# Sixteen-Turn Helix, One Groove: Reading a Minibinder Against a Sel1 Repeat ProteinPlease disregard the title above, which is inaccurate. The document starts here.

# Editing a Minibinder Against a Sel1 Repeat Protein

The target is a Sel1 repeat family protein from a Rhodospirillales bacterium, and the binder is a 70-residue minibinder.

Target sequence: MDRGPDSRLILASTRLGRMHMTNPDTAYSKIRSAAEQGDAAAQSDLSVMLSKGYGAPRNYKLAFSWCKLSAVQGNARAQCNLGVKYYEGKGVEKDYVRAHMWLNISARNGVEGALRLQQVVAKMMSHTQIEKAQDWAGECIKKNYKGF

Starting binder, our first reference: MDEEDLKELEKYFSKEELKKYIDEDDDDAVEEYLEEYFGEDGDDNFEANVKKNELMMIFWVFKKDVKEEQ

The predicted pose of the binder on its target:
Amino acid sequence: MDRGPDSRLILASTRLGRMHMTNPDTAYSKIRSAAEQGDAAAQSDLSVMLSKGYGAPRNYKLAFSWCKLSAVQGNARAQCNLGVKYYEGKGVEKDYVRAHMWLNISARNGVEGALRLQQVVAKMMSHTQIEKAQDWAGECIKKNYKGF
Amino acid sequence: MDEEDLKELEKYFSKEELKKYIDEDDDDAVEEYLEEYFGEDGDDNFEANVKKNELMMIFWVFKKDVKEEQ
Repeated sequence: MDRGPDSRLILASTRLGRMHMTNPDTAYSKIRSAAEQGDAAAQSDLSVMLSKGYGAPRNYKLAFSWCKLSAVQGNARAQCNLGVKYYEGKGVEKDYVRAHMWLNISARNGVEGALRLQQVVAKMMSHTQIEKAQDWAGECIKKNYKGF
Repeated sequence: MDEEDLKELEKYFSKEELKKYIDEDDDDAVEEYLEEYFGEDGDDNFEANVKKNELMMIFWVFKKDVKEEQ
């Protein structure tokens, strides 16, 4: 199989990748400090860095924890990424019901493509599991993303 | 499996490659290729990462369908 673009070029073309390629330790420290202070966007960025090993060793469990903190604060991109983490089972036990729920919530918050991901996850689920995920999405929103 | 989903996946993999990766249980190779193709997620590339995740998820649905047919 022919590989796609050079991974270093891909890293250089993304904001987090450009920060990693130029100043890896400084980028991680700045983002971690902001995330520790509660900045939801920084918590989402830190989760991505830990998933990829930018500025620190790759750590899926820690990436999941930061992603969830960001999602619970209403960060819609983190809600999408959290759904993906539950689908993949990276850093958390695989859970299609929670994957579907968080992708539903992310789509409701305007993330383009989240509805499509939700539809694909549904193909792995029973009708009962989908109904549960839909019920949970409604309850999760009512509780301001807490308790799930 | 949705035929449109498989056609989308086949833009990046031949059927022969997909069967090989499924038979070898080599999900990591599929994911590595897609990550290199679409690049890293972030503010600049969030939509690309969503597309990468869509394709990886479709691959897993296809793998499930193939294994159930066996």

Take every structure here, and every verdict on binding, as a model's prediction and not as a measurement.

## D41P, F46L and M57E

The first variant carries three mutations, D41P in a loop and F46L and M57E on helix 4, and it underperforms the reference in silico by a wide margin. In the reference, the binder's M57 lies among the target's V84, Y87, L117, V120 and V121, F46 rests against R77, C80 and V111, and D41 touches V48. The variant has no reliably predicted placement, so its new contacts can't be read. A likely contributor is M57E, which offers a negative charge to a mostly greasy patch, but the three mutations are not separated. The reference stays.

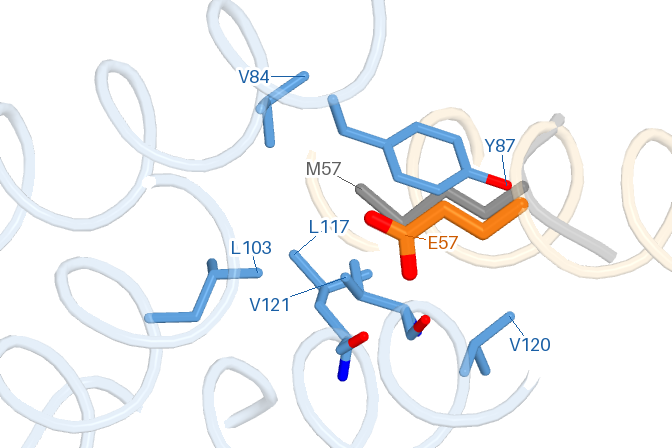
Binder mutation M57E, old side chain gray and new one orange, with target residues V84, Y87, L103, L117, V120 and V121 in blue; the variant is laid onto the earlier design's pose. Dashes in these pictures mark polar contacts in a single prediction; some don't hold up in repeat predictions, and the text doesn't count them.

## W60H

Next comes a single mutation on helix 4, W60H, and this variant outperforms the reference in silico. W60 lies against the target's Y87 and E88. H60 gives up E88 but keeps Y87, and adds a hydrogen bond to it. Elsewhere the binder loses two contacts, D41 with V48 and M57 with V84, and the prediction still improves. Perhaps a smaller, polar ring suits the tyrosine better than a bulky indole does. H60 is carried forward in the new reference.

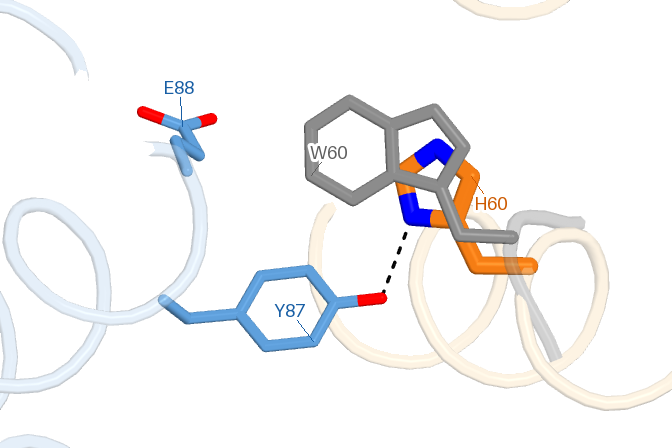
Binder mutation W60H beside target residues Y87 and E88.

## D5E, E36L and M57F

Now three mutations on three helices: D5E on helix 1, E36L on helix 3 and M57F on helix 4. Together they underperform the reference in silico. D5 forms salt bridges with the target's R116 and K123, while E5 keeps only the one to K123. D2 loses its own salt bridge to K123. L36 gains contact with G4 and P5, and F57 keeps all of M57's neighbors and adds V84. So the hydrophobic contacts grow while the charge pairing shrinks, and the lost pairing may be what costs the variant. The reference is unchanged.

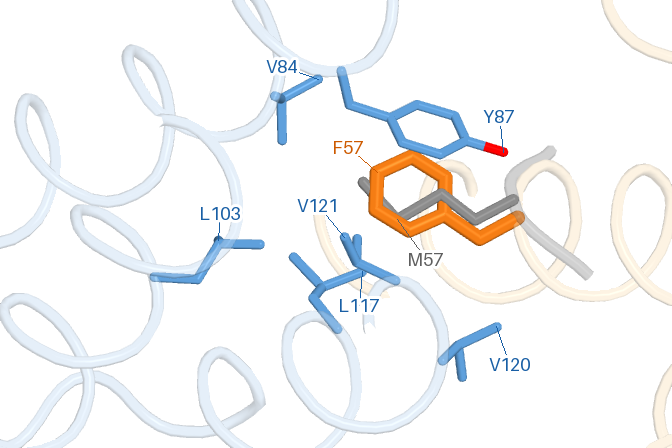
Binder mutation M57F among target residues V84, Y87, L103, L117, V120 and V121.

## D44Q, V61Q and K64R

This variant pairs a loop mutation, D44Q, with two near the end of helix 4, V61Q and K64R. It underperforms the reference in silico. D44 has a salt bridge and a hydrogen bond to the target's R15, and Q44 retains only loose contact there. V61 sits on K123 and M124; Q61 keeps M124 and picks up hydrogen bonds to Y87 and to the backbone of V120. R64 stays against M124, as K64 does. The whole pose shifts, and H60 loses its hydrogen bond to Y87. One reading is that Q61's new polar contacts don't repay that disruption. We keep the reference.

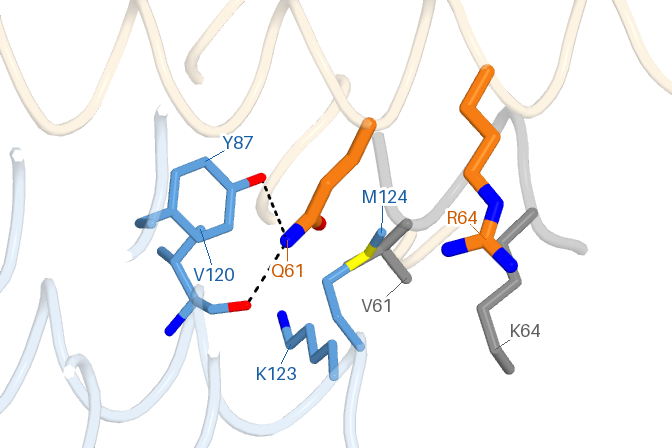
Binder mutations V61Q and K64R near target residues Y87, V120, K123 and M124.

## D2G, G42M and E47K

Here two loop mutations, D2G and G42M, join E47K on helix 4, and the variant underperforms the reference in silico. D2 makes a salt bridge to the target's K123, and G2 has no side chain to make one. E47 makes a salt bridge to R77; K47 loses it and only grazes E112. M42 brings little, a faint touch on T14 where G42 had no steady contact. The pose moves as well. Losing two acid-to-base pairs probably hurts, although the mutations come as a set. The reference holds.

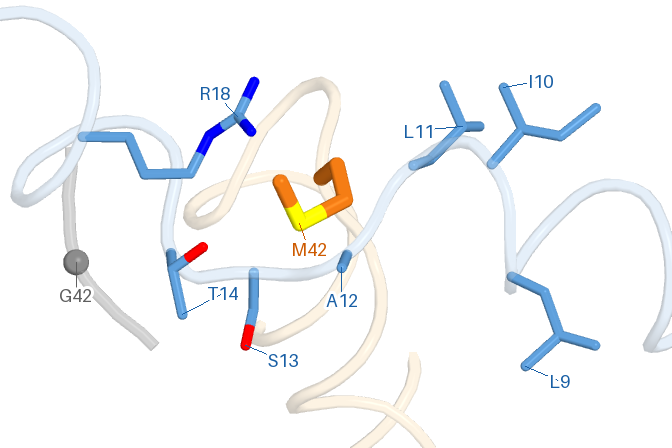
Binder mutation G42M near target residues L9, I10, L11, A12, S13, T14 and R18, with the old binder laid onto the new pose.

## E31A, F46A and K64Y

The next variant combines E31A on helix 3 with F46A and K64Y on helix 4, and it falls far short of the reference in silico. E31 has a salt bridge to the target's K90, though it also sits near the like-charged E88, and A31 has no steady contact at all. F46 covers R77, C80 and V111, of which A46 keeps only a trace of R77. Y64 still meets M124. New contacts appear, with E40 and D41 reaching T14, but they don't rescue the prediction. Removing the phenyl ring plausibly leaves a gap, though E31A may share the blame. The reference remains as it was.

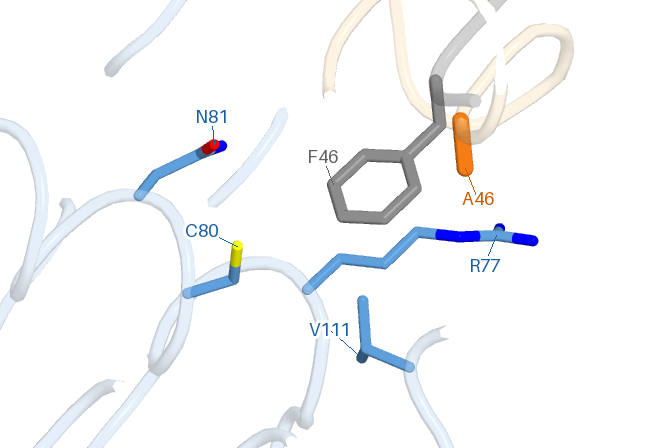
Binder mutation F46A near target residues R77, C80, N81 and V111.

## F46Y

Now position 46 is tested alone, with F46Y on helix 4, and the variant underperforms the reference in silico. This is an instructive one, because Y46 gains hydrogen bonds, to N81 and to the backbone of R77. What it gives up is contact with C80 and V111. The added hydroxyl probably pulls the ring toward polar partners at the expense of the hydrophobic ones. More hydrogen bonds, then, do not guarantee a better prediction. F46 stays in the reference.

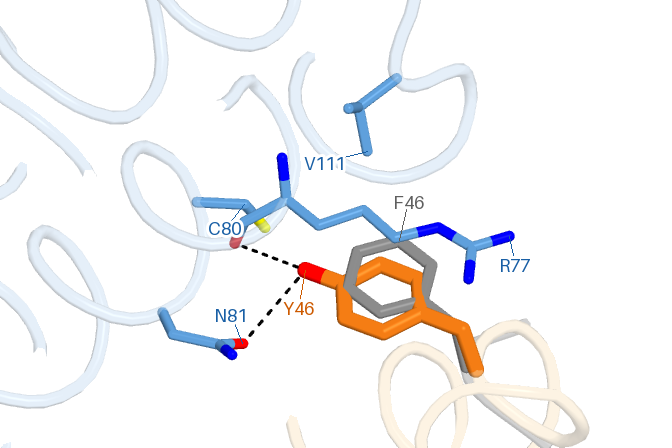
Binder mutation F46Y near target residues R77, C80, N81 and V111.

## E40S, D41E and V50I

Two loop mutations, E40S and D41E, come with V50I on helix 4, and this variant performs on par with the reference in silico. E40 rests on the target's Y54, and S40 merely brushes S13. D41 has only a slight touch on V48, and E41 has none. I50 holds the same G113 and L117 that V50 does. Valine and isoleucine are both aliphatic and close in size, which fits the even result. With no gain, the reference is kept.

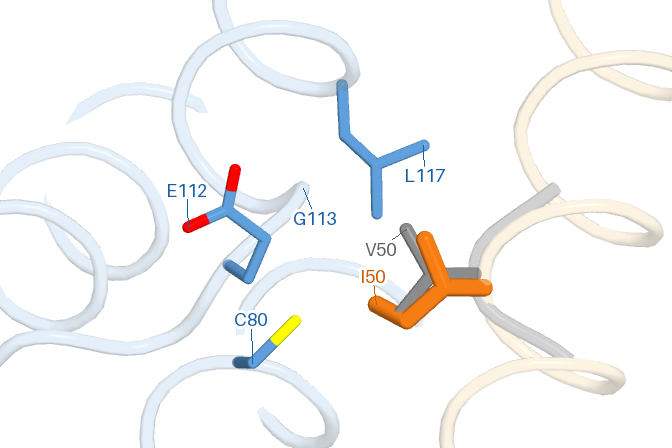
Binder mutation V50I near target residues C80, E112, G113 and L117.

## D43E

A single loop mutation follows, D43E, and again the variant matches the reference in silico. On paper it loses a good deal. D43 has a salt bridge to the target's R15 and a hydrogen bond from its backbone to R77, with the like-charged D45 close by. E43 keeps only a light touch on R77. Since the prediction hardly moves, those contacts seem to count for little, perhaps because the nearby like charge offsets part of the benefit. The reference does not change.

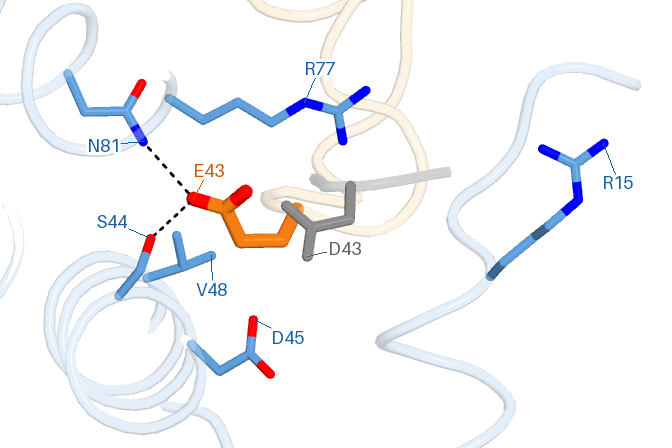
Binder mutation D43E near target residues R15, S44, D45, V48, R77 and N81.

## M57F, H60R and V61I

All three mutations now fall on helix 4: M57F, H60R and V61I. The variant underperforms the reference in silico. F57 keeps the neighbors of M57 and regains V84, and I61 still covers K123 and M124, as V61 does. The clear loss is at position 60, where H60's contact and hydrogen bond with Y87 disappear and R60 ends up near K94, another positive charge. That repulsion is a reasonable suspect, but M57F could contribute too. H60 and its neighbors stay in the reference.

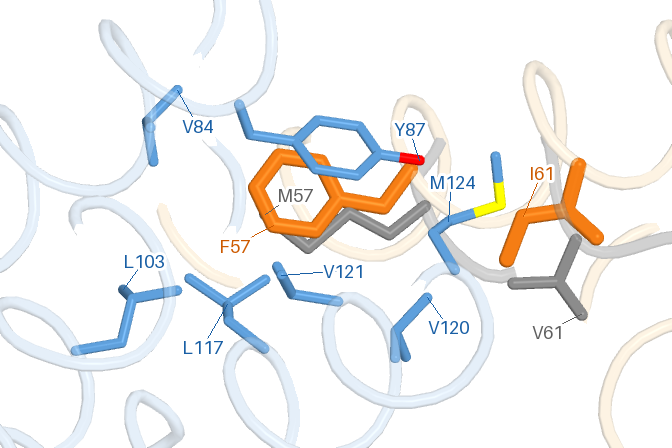
Binder mutations M57F and V61I near target residues V84, Y87, L103, L117, V120, V121 and M124.

## M57I, I58L and F62L

Another helix 4 trio, M57I, I58L and F62L, outperforms the reference in silico. I57 stays on the target's Y87, V120 and V121 while letting go of L117. L58 covers V120 just as I58 does, and position 62 has no steady target contact before or after. H60 gains contact with M124. A compact, branched side chain at 57 may suit this patch, but the contacts alone don't explain the gain, and no single mutation can claim it. All three are carried forward, alongside H60, in the new reference.

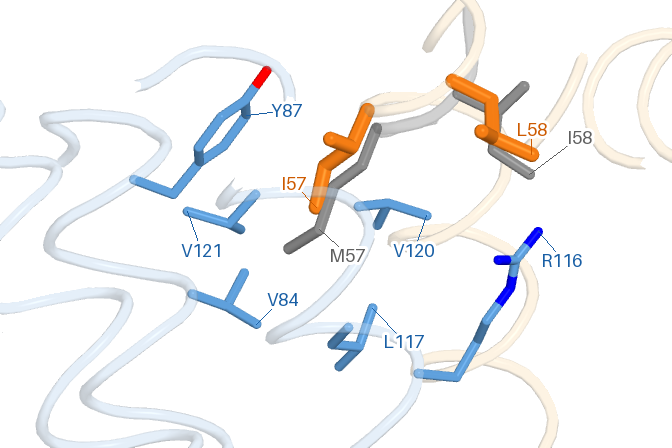
Binder mutations M57I and I58L near target residues V84, Y87, R116, L117, V120 and V121.

## D43A, D44R and F46Y

Two loop mutations, D43A and D44R, come with F46Y on helix 4, and the variant performs on par with the reference in silico. D43 and D44 only graze the target's S13 region here, and A43 and R44 have no steady contact. Y46 keeps R77 and V111 but drops C80, and the pose shifts. F46Y underperforms when tested alone on the earlier reference, yet this combination breaks even. The contacts don't tell us why. The reference carries on unchanged.

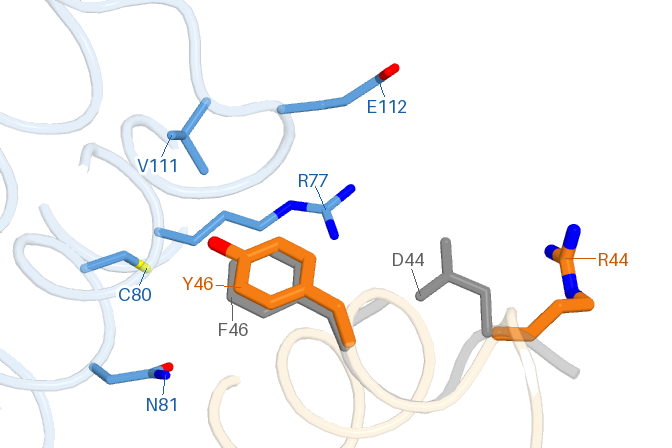
Binder mutations F46Y and D44R near target residues R77, C80, N81, V111 and E112.

## D5N, N45G and I57Y

This variant joins D5N on helix 1 to N45G and I57Y on helix 4, and it underperforms the reference in silico by a wide margin. D5 loses both salt bridges, to the target's R116 and K123, because asparagine carries no charge. D2 loses its bridge to K123 as well. G45 no longer reaches T14, and Y57 trades Y87 and V121 for K123 while holding on to V120. The pose shifts, and H60 leaves M124. With so much changing together, the blame can't be divided. The reference stays.

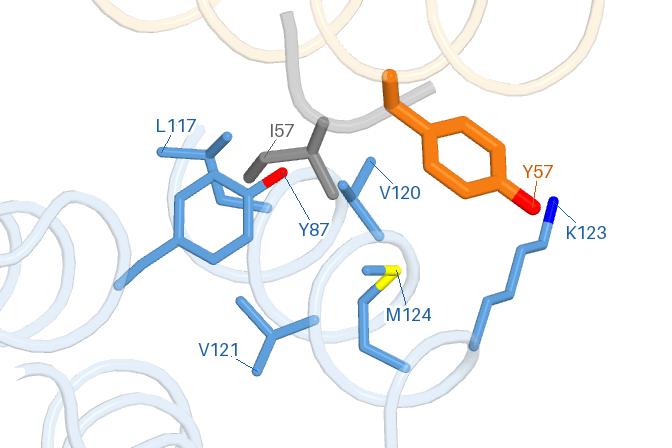
Binder mutation I57Y near target residues Y87, L117, V120, V121, K123 and M124.

## D44W

One loop mutation, D44W, leaves the variant level with the reference in silico. The contacts look far richer. D44 merely grazes the target's S13, whereas W44 spreads over I10, V48, K52 and Y54, and neighboring D43 gains a salt bridge to K52. The pose also shifts, which may cost as much as the new contacts bring. A longer contact list is not the same as a better prediction, and D44 remains in the reference.

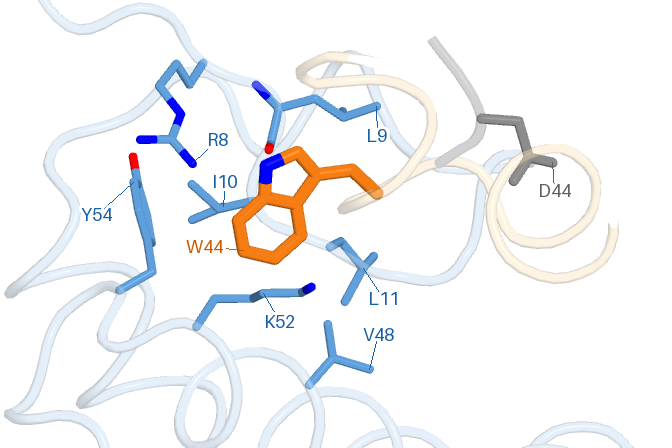
Binder mutation D44W near target residues R8, L9, I10, L11, V48, K52 and Y54, with the old binder laid onto the new pose.

## E47D, N53E and I57R

Three helix 4 mutations, E47D, N53E and I57R, leave this variant far behind the reference in silico. In the reference, E47 has a salt bridge to the target's R77, N53 rests on V84, and I57 sits on Y87, V120 and V121. The variant yields no trustworthy pose, so we can't say what replaces these contacts. Putting arginine's charge against the hydrophobic patch is a plausible problem, but it isn't isolated. The reference is retained.

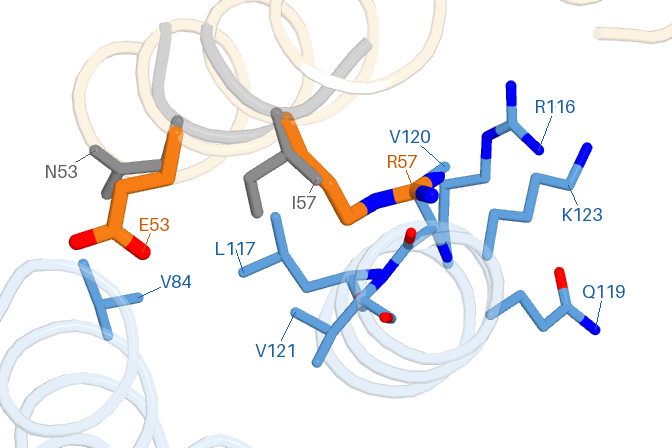
Binder mutations I57R and N53E near target residues V84, R116, L117, Q119, V120, V121 and K123, with the variant laid onto the earlier design's pose.

## D2S, F46M and L58V

The last variant takes D2S in a loop with F46M and L58V on helix 4, and it underperforms the reference in silico by a wide margin. S2 loses the salt bridge to the target's K123. M46 keeps R77 and C80 but not V111, and V58 still meets V120. E47 drops its bridge to R77, while E40 gains one to K52. The lost charge pairs and the missing ring may both matter, and the set doesn't separate them. The reference stands.

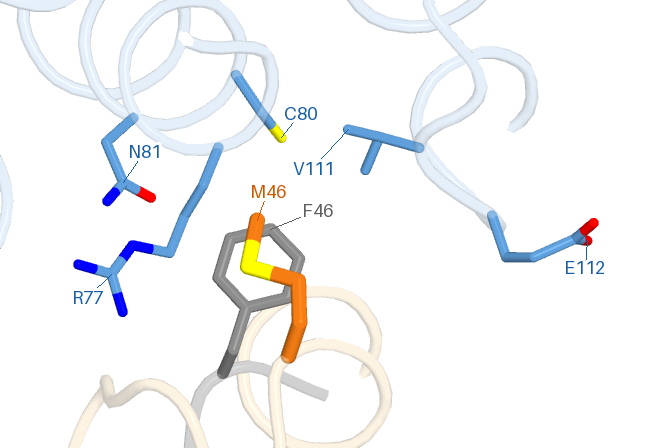
Binder mutation F46M near target residues R77, C80, N81, V111 and E112.

## The final design

The best design overall is therefore the starting binder with W60H, M57I, I58L and F62L, and it outperforms that start in silico by a wide margin.

Final binder: MDEEDLKELEKYFSKEELKKYIDEDDDDAVEEYLEEYFGEDGDDNFEANVKKNELMILFHVLKKDVKEEQ

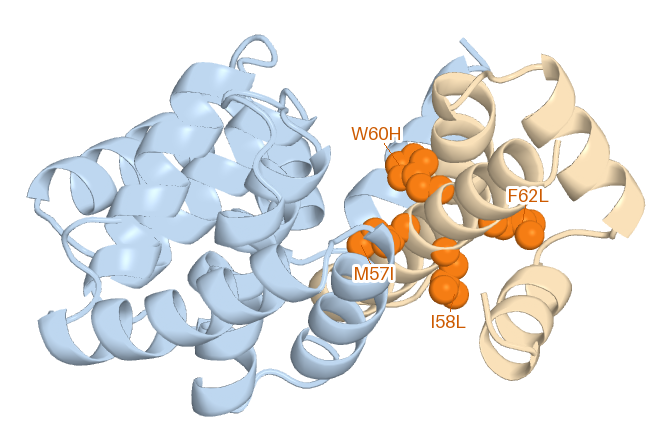
The whole final complex, target pale blue and binder pale orange, with the side chains that differ from the start as orange spheres.

## What this target wants from a binder

The predictions favor a helix 4 that presents a hydrophobic face with charged and polar partners around it. At position 57, facing the target's Y87, V120 and V121, they favor an aliphatic side chain such as isoleucine or methionine. Every variant with phenylalanine, tyrosine, glutamate or arginine there does worse, though always with other mutations alongside. Position 58 does well with leucine against V120, and position 50 accepts valine or isoleucine against L117.

At position 46, phenylalanine is the safest choice over R77, C80 and V111. Tyrosine alone lowers the prediction, although one combination containing it breaks even, and variants with leucine, alanine or methionine fall far behind in mixed sets. At position 60, histidine beats tryptophan in a direct test beside Y87, and arginine appears only in a losing set.

Around this face, the predictions favor acids opposite the target's bases: D2 and D5 near K123 and R116, E31 near K90, and E47 near R77. Variants that alter these acids all lose ground, but never through one mutation alone. The loop from 40 to 44 is more forgiving, since several changes at 40, 41, 43 and 44 leave the prediction level. Avoid charge in the hydrophobic patch, avoid giving up the acids, and don't judge a mutation by how many contacts it adds.